# Side-chain edits in an antibody Fv against a bacterial ROK family protein

The target was a bacterial ROK family protein: MPNLGFDIGGTNLRVLRLNDDGSSSALQQQQHPNEPEAIISIVVKLARTLIQETTESITTIGVGCAGHVLPTGVIKSSPNLPNFIDFPLKQILEEEIQTQVLVENDANCSAWAEYQIGAG

The starting Fv, numbered sequentially along its heavy (H:) and light (L:) chains: VH: QVQLQQSGPRLVRPSQTLSLTCAISGDSISNSRSEWSWIRQSPSRGLEWLGRTEYKGSWNNYYAVSVKSRITVNPDTSRNQFTLQLNSVTPEDTALYYCARLVFLEDEGVAFDYWGQGTLVTVSS VL: QSALTQPASVSGSPGQSITISCTGTSSRRFPLVDLSWYQQHPDKAPKVLLYDVSKRPSGVSSRFSGSKSGNTASLTISGLQAEDQADYHCSSYRFKGPSVFGGGTKLTVL

This is the structural model for those sequences.
């Protein structure tokens, strides 16, 4: 289960860390320019910072994105992120962060915090 | 001001182990925002990153594929230094060896911002 | 593990602008995120010029600028001066993995 989550909206990116006790820390929200290279850079740098700052091992990162997300973690298309067409988001992020990445649509991302409490 | 001071022998015979030490002042080897590398330079290969040690809640090491069967980089927290050991050297390991700090800056960019003075190591019979 | 390719040499005259390229081998992957540039004068250790493709540390002249397009990063030196004659290296950082340097570029100022 992810213990670090990113929610990529059309103009904003939110980041959330899930603690062992089932609580969560909303770490930040910032704007992005809706360009794939910039979004990747923001996610990668935030993930690295959070991995370095925590004593708890981050083993899985969740990324939420509206649209048609294939099981492979490829974004087929996204209404909020029009330049994400057949975009291998999972593969790119795993290469840059060296941590397992799960890509889901936005509706599935909110369940990660609740699933963590359920000892998932 | 961070300073990296290198020491170690400059002549090593083939098949022996090359050992170098990098002493750190102005920073801690256990600083999680700092990563500690060995890099070498030769006319034929340019700069070649060899490996690093880093502390991220535990000690981690990463090595270049070209040398990973022969290299070890060890931290020494009590002396605030780290070492390079490169086994089974050949004349192709003749190079100028640097230690360097890679730092995570406040804007989360990364750079090798401090380098040792360099140690020219010759591998020759 | 990605390789970085640089031209072996470039040259220019004082006052001109020159560009040095650094190309990764992963043509279909997203461009290099953590690319940095280093200047190295003879008998000196490298000194960081740019990080994060285009950001200058304090004390580095604004004559040095960086950009990327696709899988190629570029270092541009404007207003070329004699002291710019040096070797230039690009480097890519890999979090939890190996780092890599390009082969280096010798800049000659004529």
């Amino acid at each position: 289960m992810p213990n670090l989550g990113f929610d990529i909206g059309g103009t904003n990116l939110r980041v959330l860390r899930l603690n062992d006790d089932g609580s969560s820390s909303a770490l930040q929200q910032q704007q992005h320019p809706n360009e794939p290279e910039a979004i990747i850079s923001i996610v990668v740098k935030l993930a690295r910072t959070l991995i370095q700052e925590t004593t708890e091992s981050i083993t899985t990162i969740g990324v939420g994105c509206a649209g048609h997300v294939l099981p492979t973690g490829v974004i087929k298309s996204s209404p909020n992120l029009p330049n994400f067409i057949d975009f291998p988001l999972k593969q790119i992020l795993e290469e840059e962060i060296q941590t397992q990445v799960l890509v889901e649509n936005d509706a599935n991302c909110s369940a990660w915090a609740e699933y963590q409490i359920g000892a998932g | 001001q961070v300073q990296l001071q290198q020491s170690g022998p400059r002549l090593v015979r083939p098949s022996q182990t090359l050992s170098l030490t990098c002493a750190i002042s102005g920073d801690s080897i256990s600083n999680s925002r700092s990563e500690w590398s060995w890099i070498r330079q030769s006319p034929s290969r340019g700069l070649e990153w060899l490996g690093r040690t880093e502390y991220k809640g535990s000690w981690n090491n990463y090595y270049a594929v070209s040398v990973k069967s022969r290299i070890t980089v060890n931290p020494d927290t009590s002396r605030n230094q780290f070492t390079l050991q490169l086994n089974s050297v050949t004349p192709e390991d003749t190079a100028l060896y640097y230690c360097a700090r890679l730092v995570f800056l406040e804007d989360e960019g990364v750079a090798f911002d401090y380098w040792g003075q360099g140690t020219l190591v010759t591998v020759s019979s | 593990q990605s390789a970085l390719t640089q031209p072996a040499s470039v040259s220019g005259s004082p006052g001109q602008s020159i560009t040095i390229s650094c190309t990764g081998t992963s043509s279909r992957r997203f461009p290099l995120v953590d690319l940095s540039w280093y200047q190295q004068h003879p008998d000196k250790a490298p000194k960081v010029l740019l990080y994060d493709v285009s950001k200058r540390p304090s004390g580095v002249s604004s004559r040095f600028s960086g950009s990327k397009s696709g899988n190629t990063a570029s270092l541009t030196i404007s207003g070329l001066q004699a002291e710019d004659q040096a070797d230039y290296h690009c480097s890519s950082y890999r979090f939890k993995g190996p780092s890599v340097f390009g082969g280096g570029t010798k800049l000659t100022v004529l």

Every structure and every change in binding described here came from prediction, not measurement.

1. L:P31K replaced a CDR-L1 proline that had no steady contact with the target. The predicted association seemed to deteriorate, and the starting design remained the incumbent. The variant could not be placed reliably on the target, so contacts offered no explanation. Proline may have helped to hold the loop in shape.

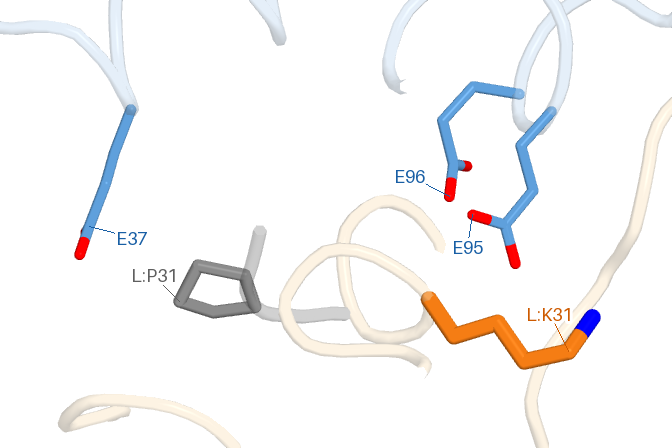
L:P31K overlaid on the earlier pose near target E37, E95 and E96, with the old side chain gray, the new one orange and target residues blue. Throughout, dashed lines are the polar contacts of just the one model drawn; the text goes by what most predictions agree on, which may be fewer bonds.

2. H:K56N shortened a CDR-H2 side chain that lay against target Q52 and hydrogen-bonded to it. Given this edit, binding was expected to improve, and the variant became the incumbent. Asparagine still touched Q52 but lacked the hydrogen bond, which suggested that the benefit came from shedding lysine's charge or flexible length.

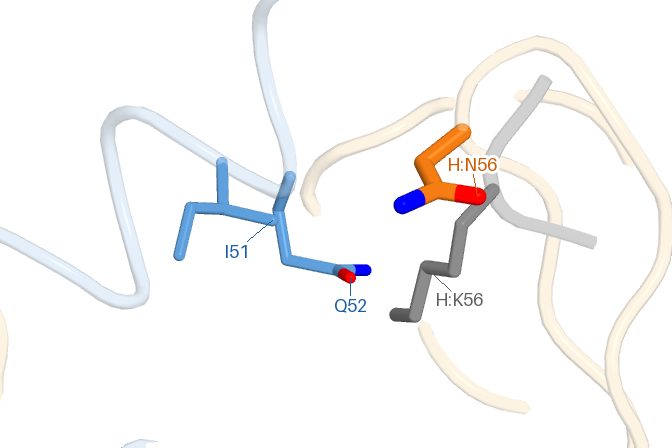
H:K56N beside target I51 and Q52.

3. L:F95Q removed a CDR-L3 ring nestled among target R48, I51, Q52 and I97. The modelled interaction lost a great deal of strength against the incumbent. No dependable binding arrangement emerged. A polar amide was probably a poor substitute for a broad nonpolar surface next to two isoleucines.

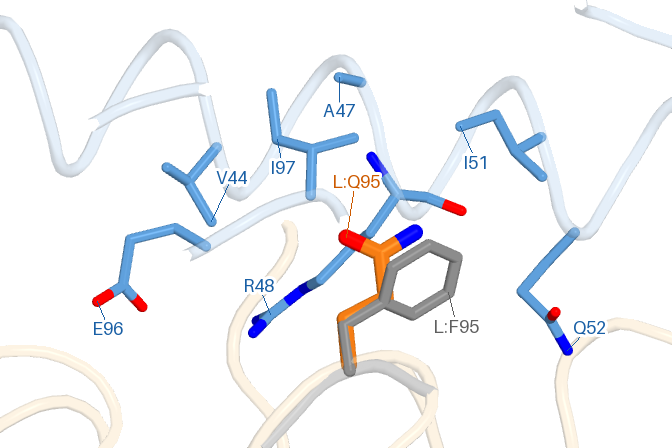
L:F95Q overlaid on the earlier pose among target R48, I51, Q52 and I97.

4. L:R94K exchanged a CDR-L3 arginine that formed a salt bridge with target E95. Relative to the incumbent, it made the predicted interaction weaker. Lysine kept the bridge, and the heavy chain gained hydrogen bonds to target Q52 and T49. However, L:R28 lost its bridge to target E96, and L:R29 left target I92. These CDR-L1 losses may have outweighed the gains.

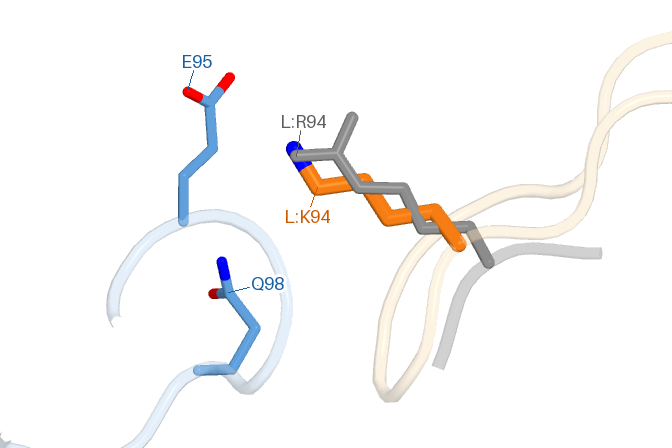
L:R94K beside target E95 and Q98.

5. L:F95P put proline in place of the ring that contacted target R48, I51, Q52 and I97. With this edit, the computed association seemed to deteriorate sharply. The binder's placement became uncertain. Proline, although nonpolar, probably could not fill the ring's space and may also have distorted the loop.

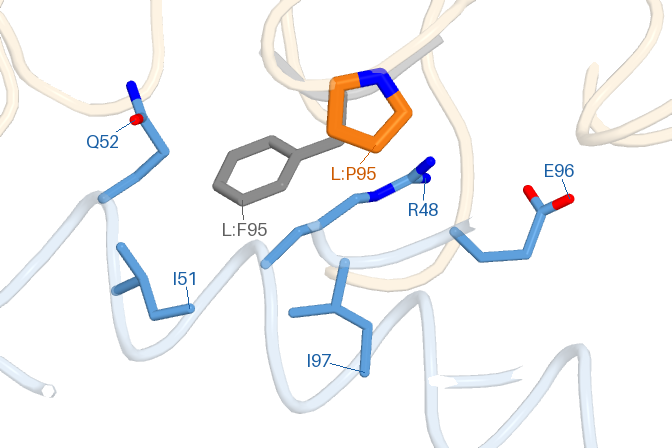
L:F95P overlaid on the earlier pose near target R48, I51, Q52 and I97.

6. L:F95D replaced the same ring, which lay against target R48 and the isoleucines, with an acid. Binding was expected to be greatly diminished. Again, no reliable complex was obtained. Any attraction to R48 apparently could not repay the lost packing and the cost of burying a charge. Together, the substitutions here pointed to a need for hydrophobic bulk.

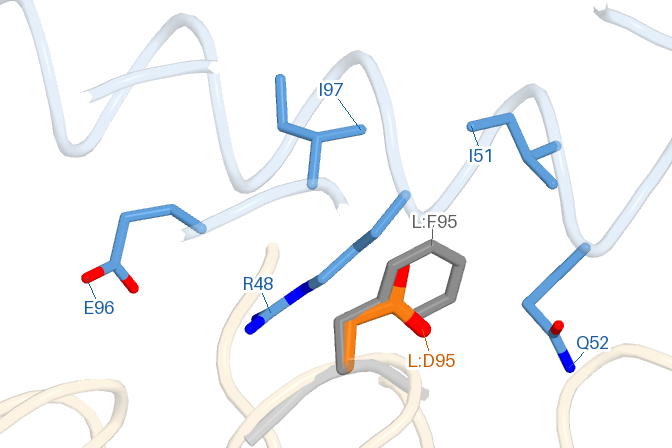
L:F95D overlaid on the earlier pose near target R48, I51, E96 and I97.

7. L:R28N neutralized a CDR-L1 arginine that formed a salt bridge with target E96. The variant's predicted interaction lost strength against the incumbent. Asparagine found no lasting partner, and H:F104 lost contact with target R48. Target E96 now touched L:V33 and lay near the similarly charged L:D34. The missing bridge and this repulsion were plausible causes.

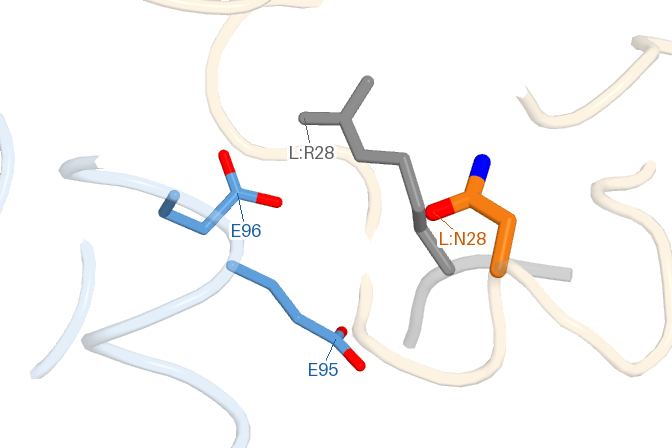
L:R28N beside target E95 and E96.

8. L:R28L swapped that same partner of target E96 for a hydrophobic residue. Relative to the incumbent, it weakened the modelled interaction. Leucine rested against target Q91, while H:F104, L:R29 and L:F30 lost their contacts with target Q52, I92 and I40, respectively. Neither neutral replacement matched arginine, suggesting that its charge and reach mattered.

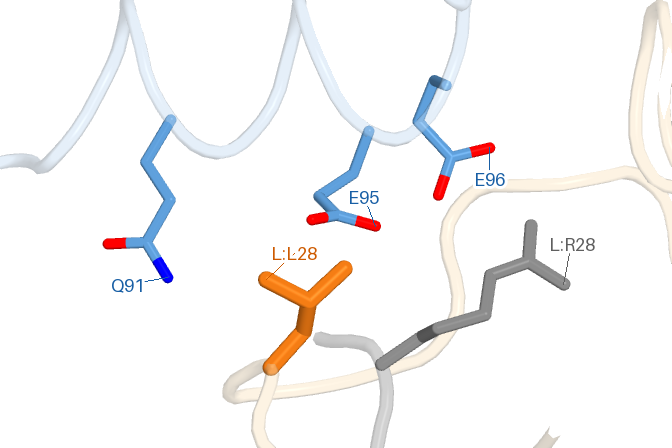
L:R28L near target Q91, E95 and E96.

9. H:E108H changed a CDR-H3 glutamate that lay along target K45, L46 and T49 and made a backbone hydrogen bond to target R48. With histidine, the predicted association seemed to improve, and the edit was carried forward. Those contacts persisted, joined by a hydrogen bond to T49. Glutamate had also made that bond in some earlier models, so the gain may have owed more to a largely neutral ring being easier to bury against the helix.

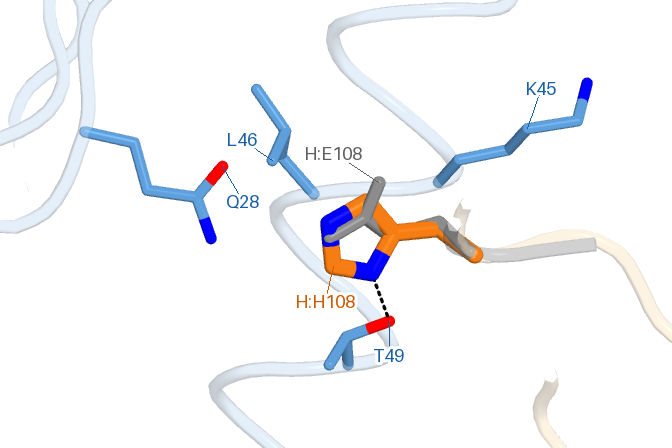
H:E108H near target Q28, K45, L46 and T49.

10. L:D34E lengthened a CDR-L1 aspartate that formed salt bridges with target K45 and R48. Given this edit, binding was expected to diminish. Glutamate retained the bridge to R48 but merely rested against K45. The extra methylene probably moved the carboxylate away from the spot where it could serve both charges.

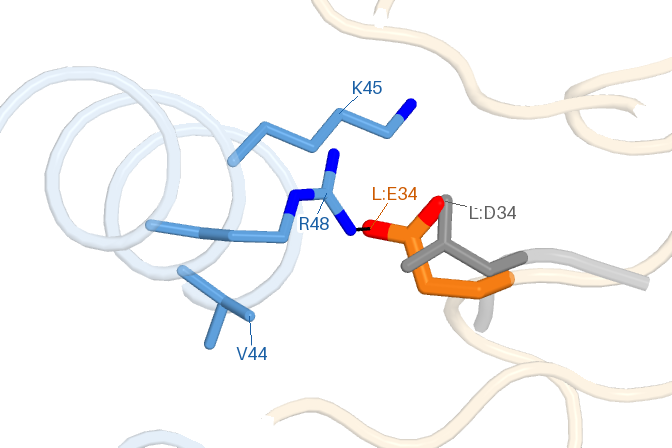
L:D34E near target V44, K45 and R48.

11. L:V33I enlarged a CDR-L1 valine that only grazed target S41. The computed interaction gained strength over the incumbent, and this variant took its place. Isoleucine settled against S41, probably filling a small gap. That apparently outweighed the loss of a hydrogen bond from L:R94 to the backbone of target E95.

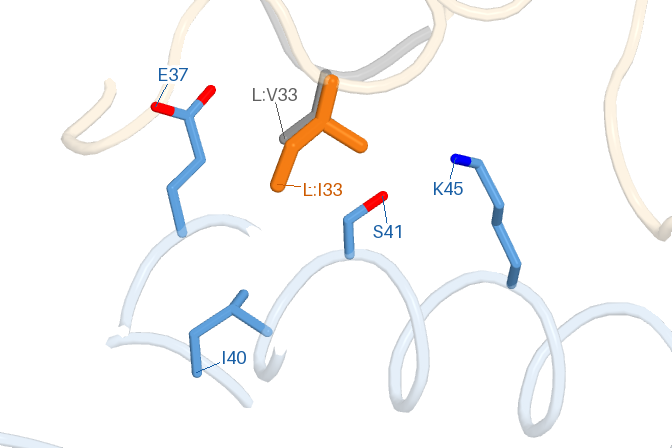
L:V33I near target E37, I40, S41 and K45.

12. L:I33T put a smaller, polar residue where isoleucine met target S41. Relative to the incumbent, it made the predicted interaction weaker, so isoleucine stayed. Threonine only brushed target E37 and K45. Like valine, it seemed too short to fit snugly against S41.

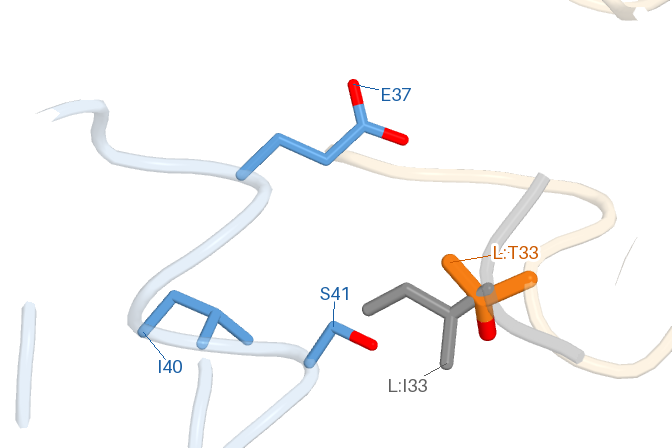
L:I33T near target E37, I40 and S41.

13. H:S32H replaced a CDR-H1 serine joined to target Q52 by hydrogen bonds involving each residue's backbone. The modelled association seemed to hold, and the incumbent was retained. Histidine preserved those bonds and added packing against Q52, which apparently contributed little.

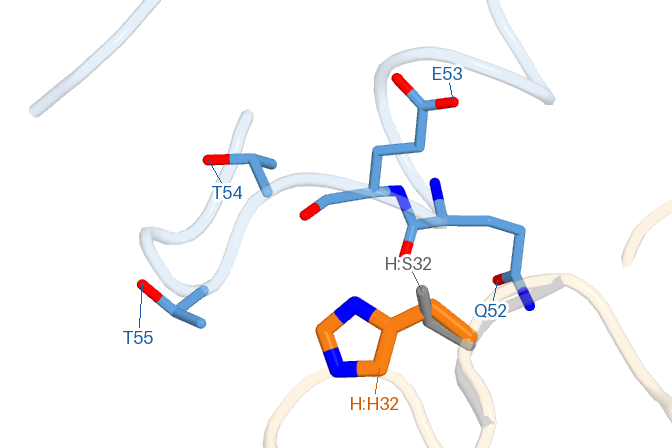
H:S32H near target Q52, E53, T54 and T55.

14. H:N56S trimmed the CDR-H2 asparagine, which by then only skimmed target I51 and Q52. Binding was expected to be essentially unaltered, and asparagine was kept. Serine lay against Q52 and hydrogen-bonded to it, and H:E54 also gained a hydrogen bond to Q52. Across lysine, asparagine and serine, being small and neutral seemed to matter more than hydrogen bonding.

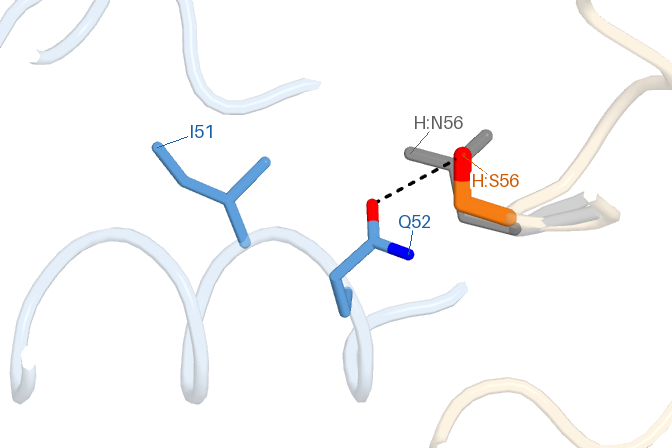
H:N56S beside target I51 and Q52.

The best design overall carried H:K56N/H:E108H/L:V33I. It was predicted to bind far better than the start, with a confidently modelled interface.

Its sequence was: VH: QVQLQQSGPRLVRPSQTLSLTCAISGDSISNSRSEWSWIRQSPSRGLEWLGRTEYNGSWNNYYAVSVKSRITVNPDTSRNQFTLQLNSVTPEDTALYYCARLVFLEDHGVAFDYWGQGTLVTVSS VL: QSALTQPASVSGSPGQSITISCTGTSSRRFPLIDLSWYQQHPDKAPKVLLYDVSKRPSGVSSRFSGSKSGNTASLTISGLQAEDQADYHCSSYRFKGPSVFGGGTKLTVL

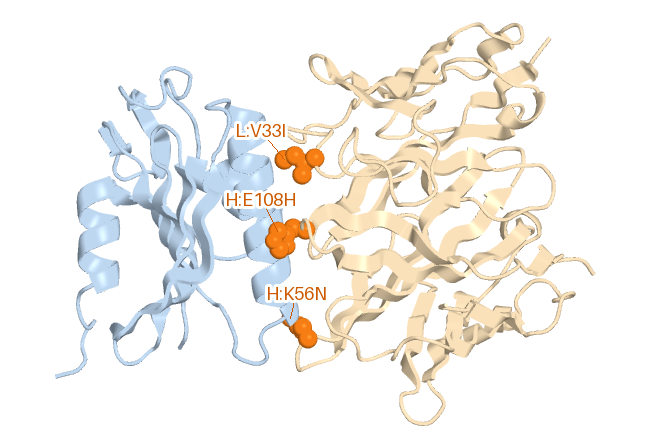
The whole final complex, with the target pale blue, the binder pale orange and the side chains of H:K56N/H:E108H/L:V33I as orange spheres.

The predictions favored a binder that combined hydrophobic packing on the target's helices with well-placed charges. The most sensitive position tested was L:F95, whose aromatic ring met target R48, I51, Q52 and I97. Around it, the preferred charges were L:R28 and L:R94 facing the target's acidic E95 and E96 (both paired with E96 in the final model), and the short L:D34 facing target R48. The models also favored isoleucine at L:33 against target S41, histidine at H:108 along target K45 to T49, a small neutral residue at H:56 and proline at L:31. Serine and histidine served about equally at H:32.

Other contacts were never edited, so their importance remained untested. L:F30 covered target P36, E37, I40, F87 and I92, and H:F104 lay on target R48 and Q52. L:D52 and L:K68 formed salt bridges with target K45 and E37, respectively.

The predictions argued most strongly against polar residues or proline at L:95. They also disfavored neutral residues at L:28, smaller side chains at L:33, glutamate at L:34 or H:108, and lysine at L:31, L:94 or H:56. Conserving a charge did not guarantee that predicted binding would hold, and adding a hydrogen bond did not guarantee that it would improve.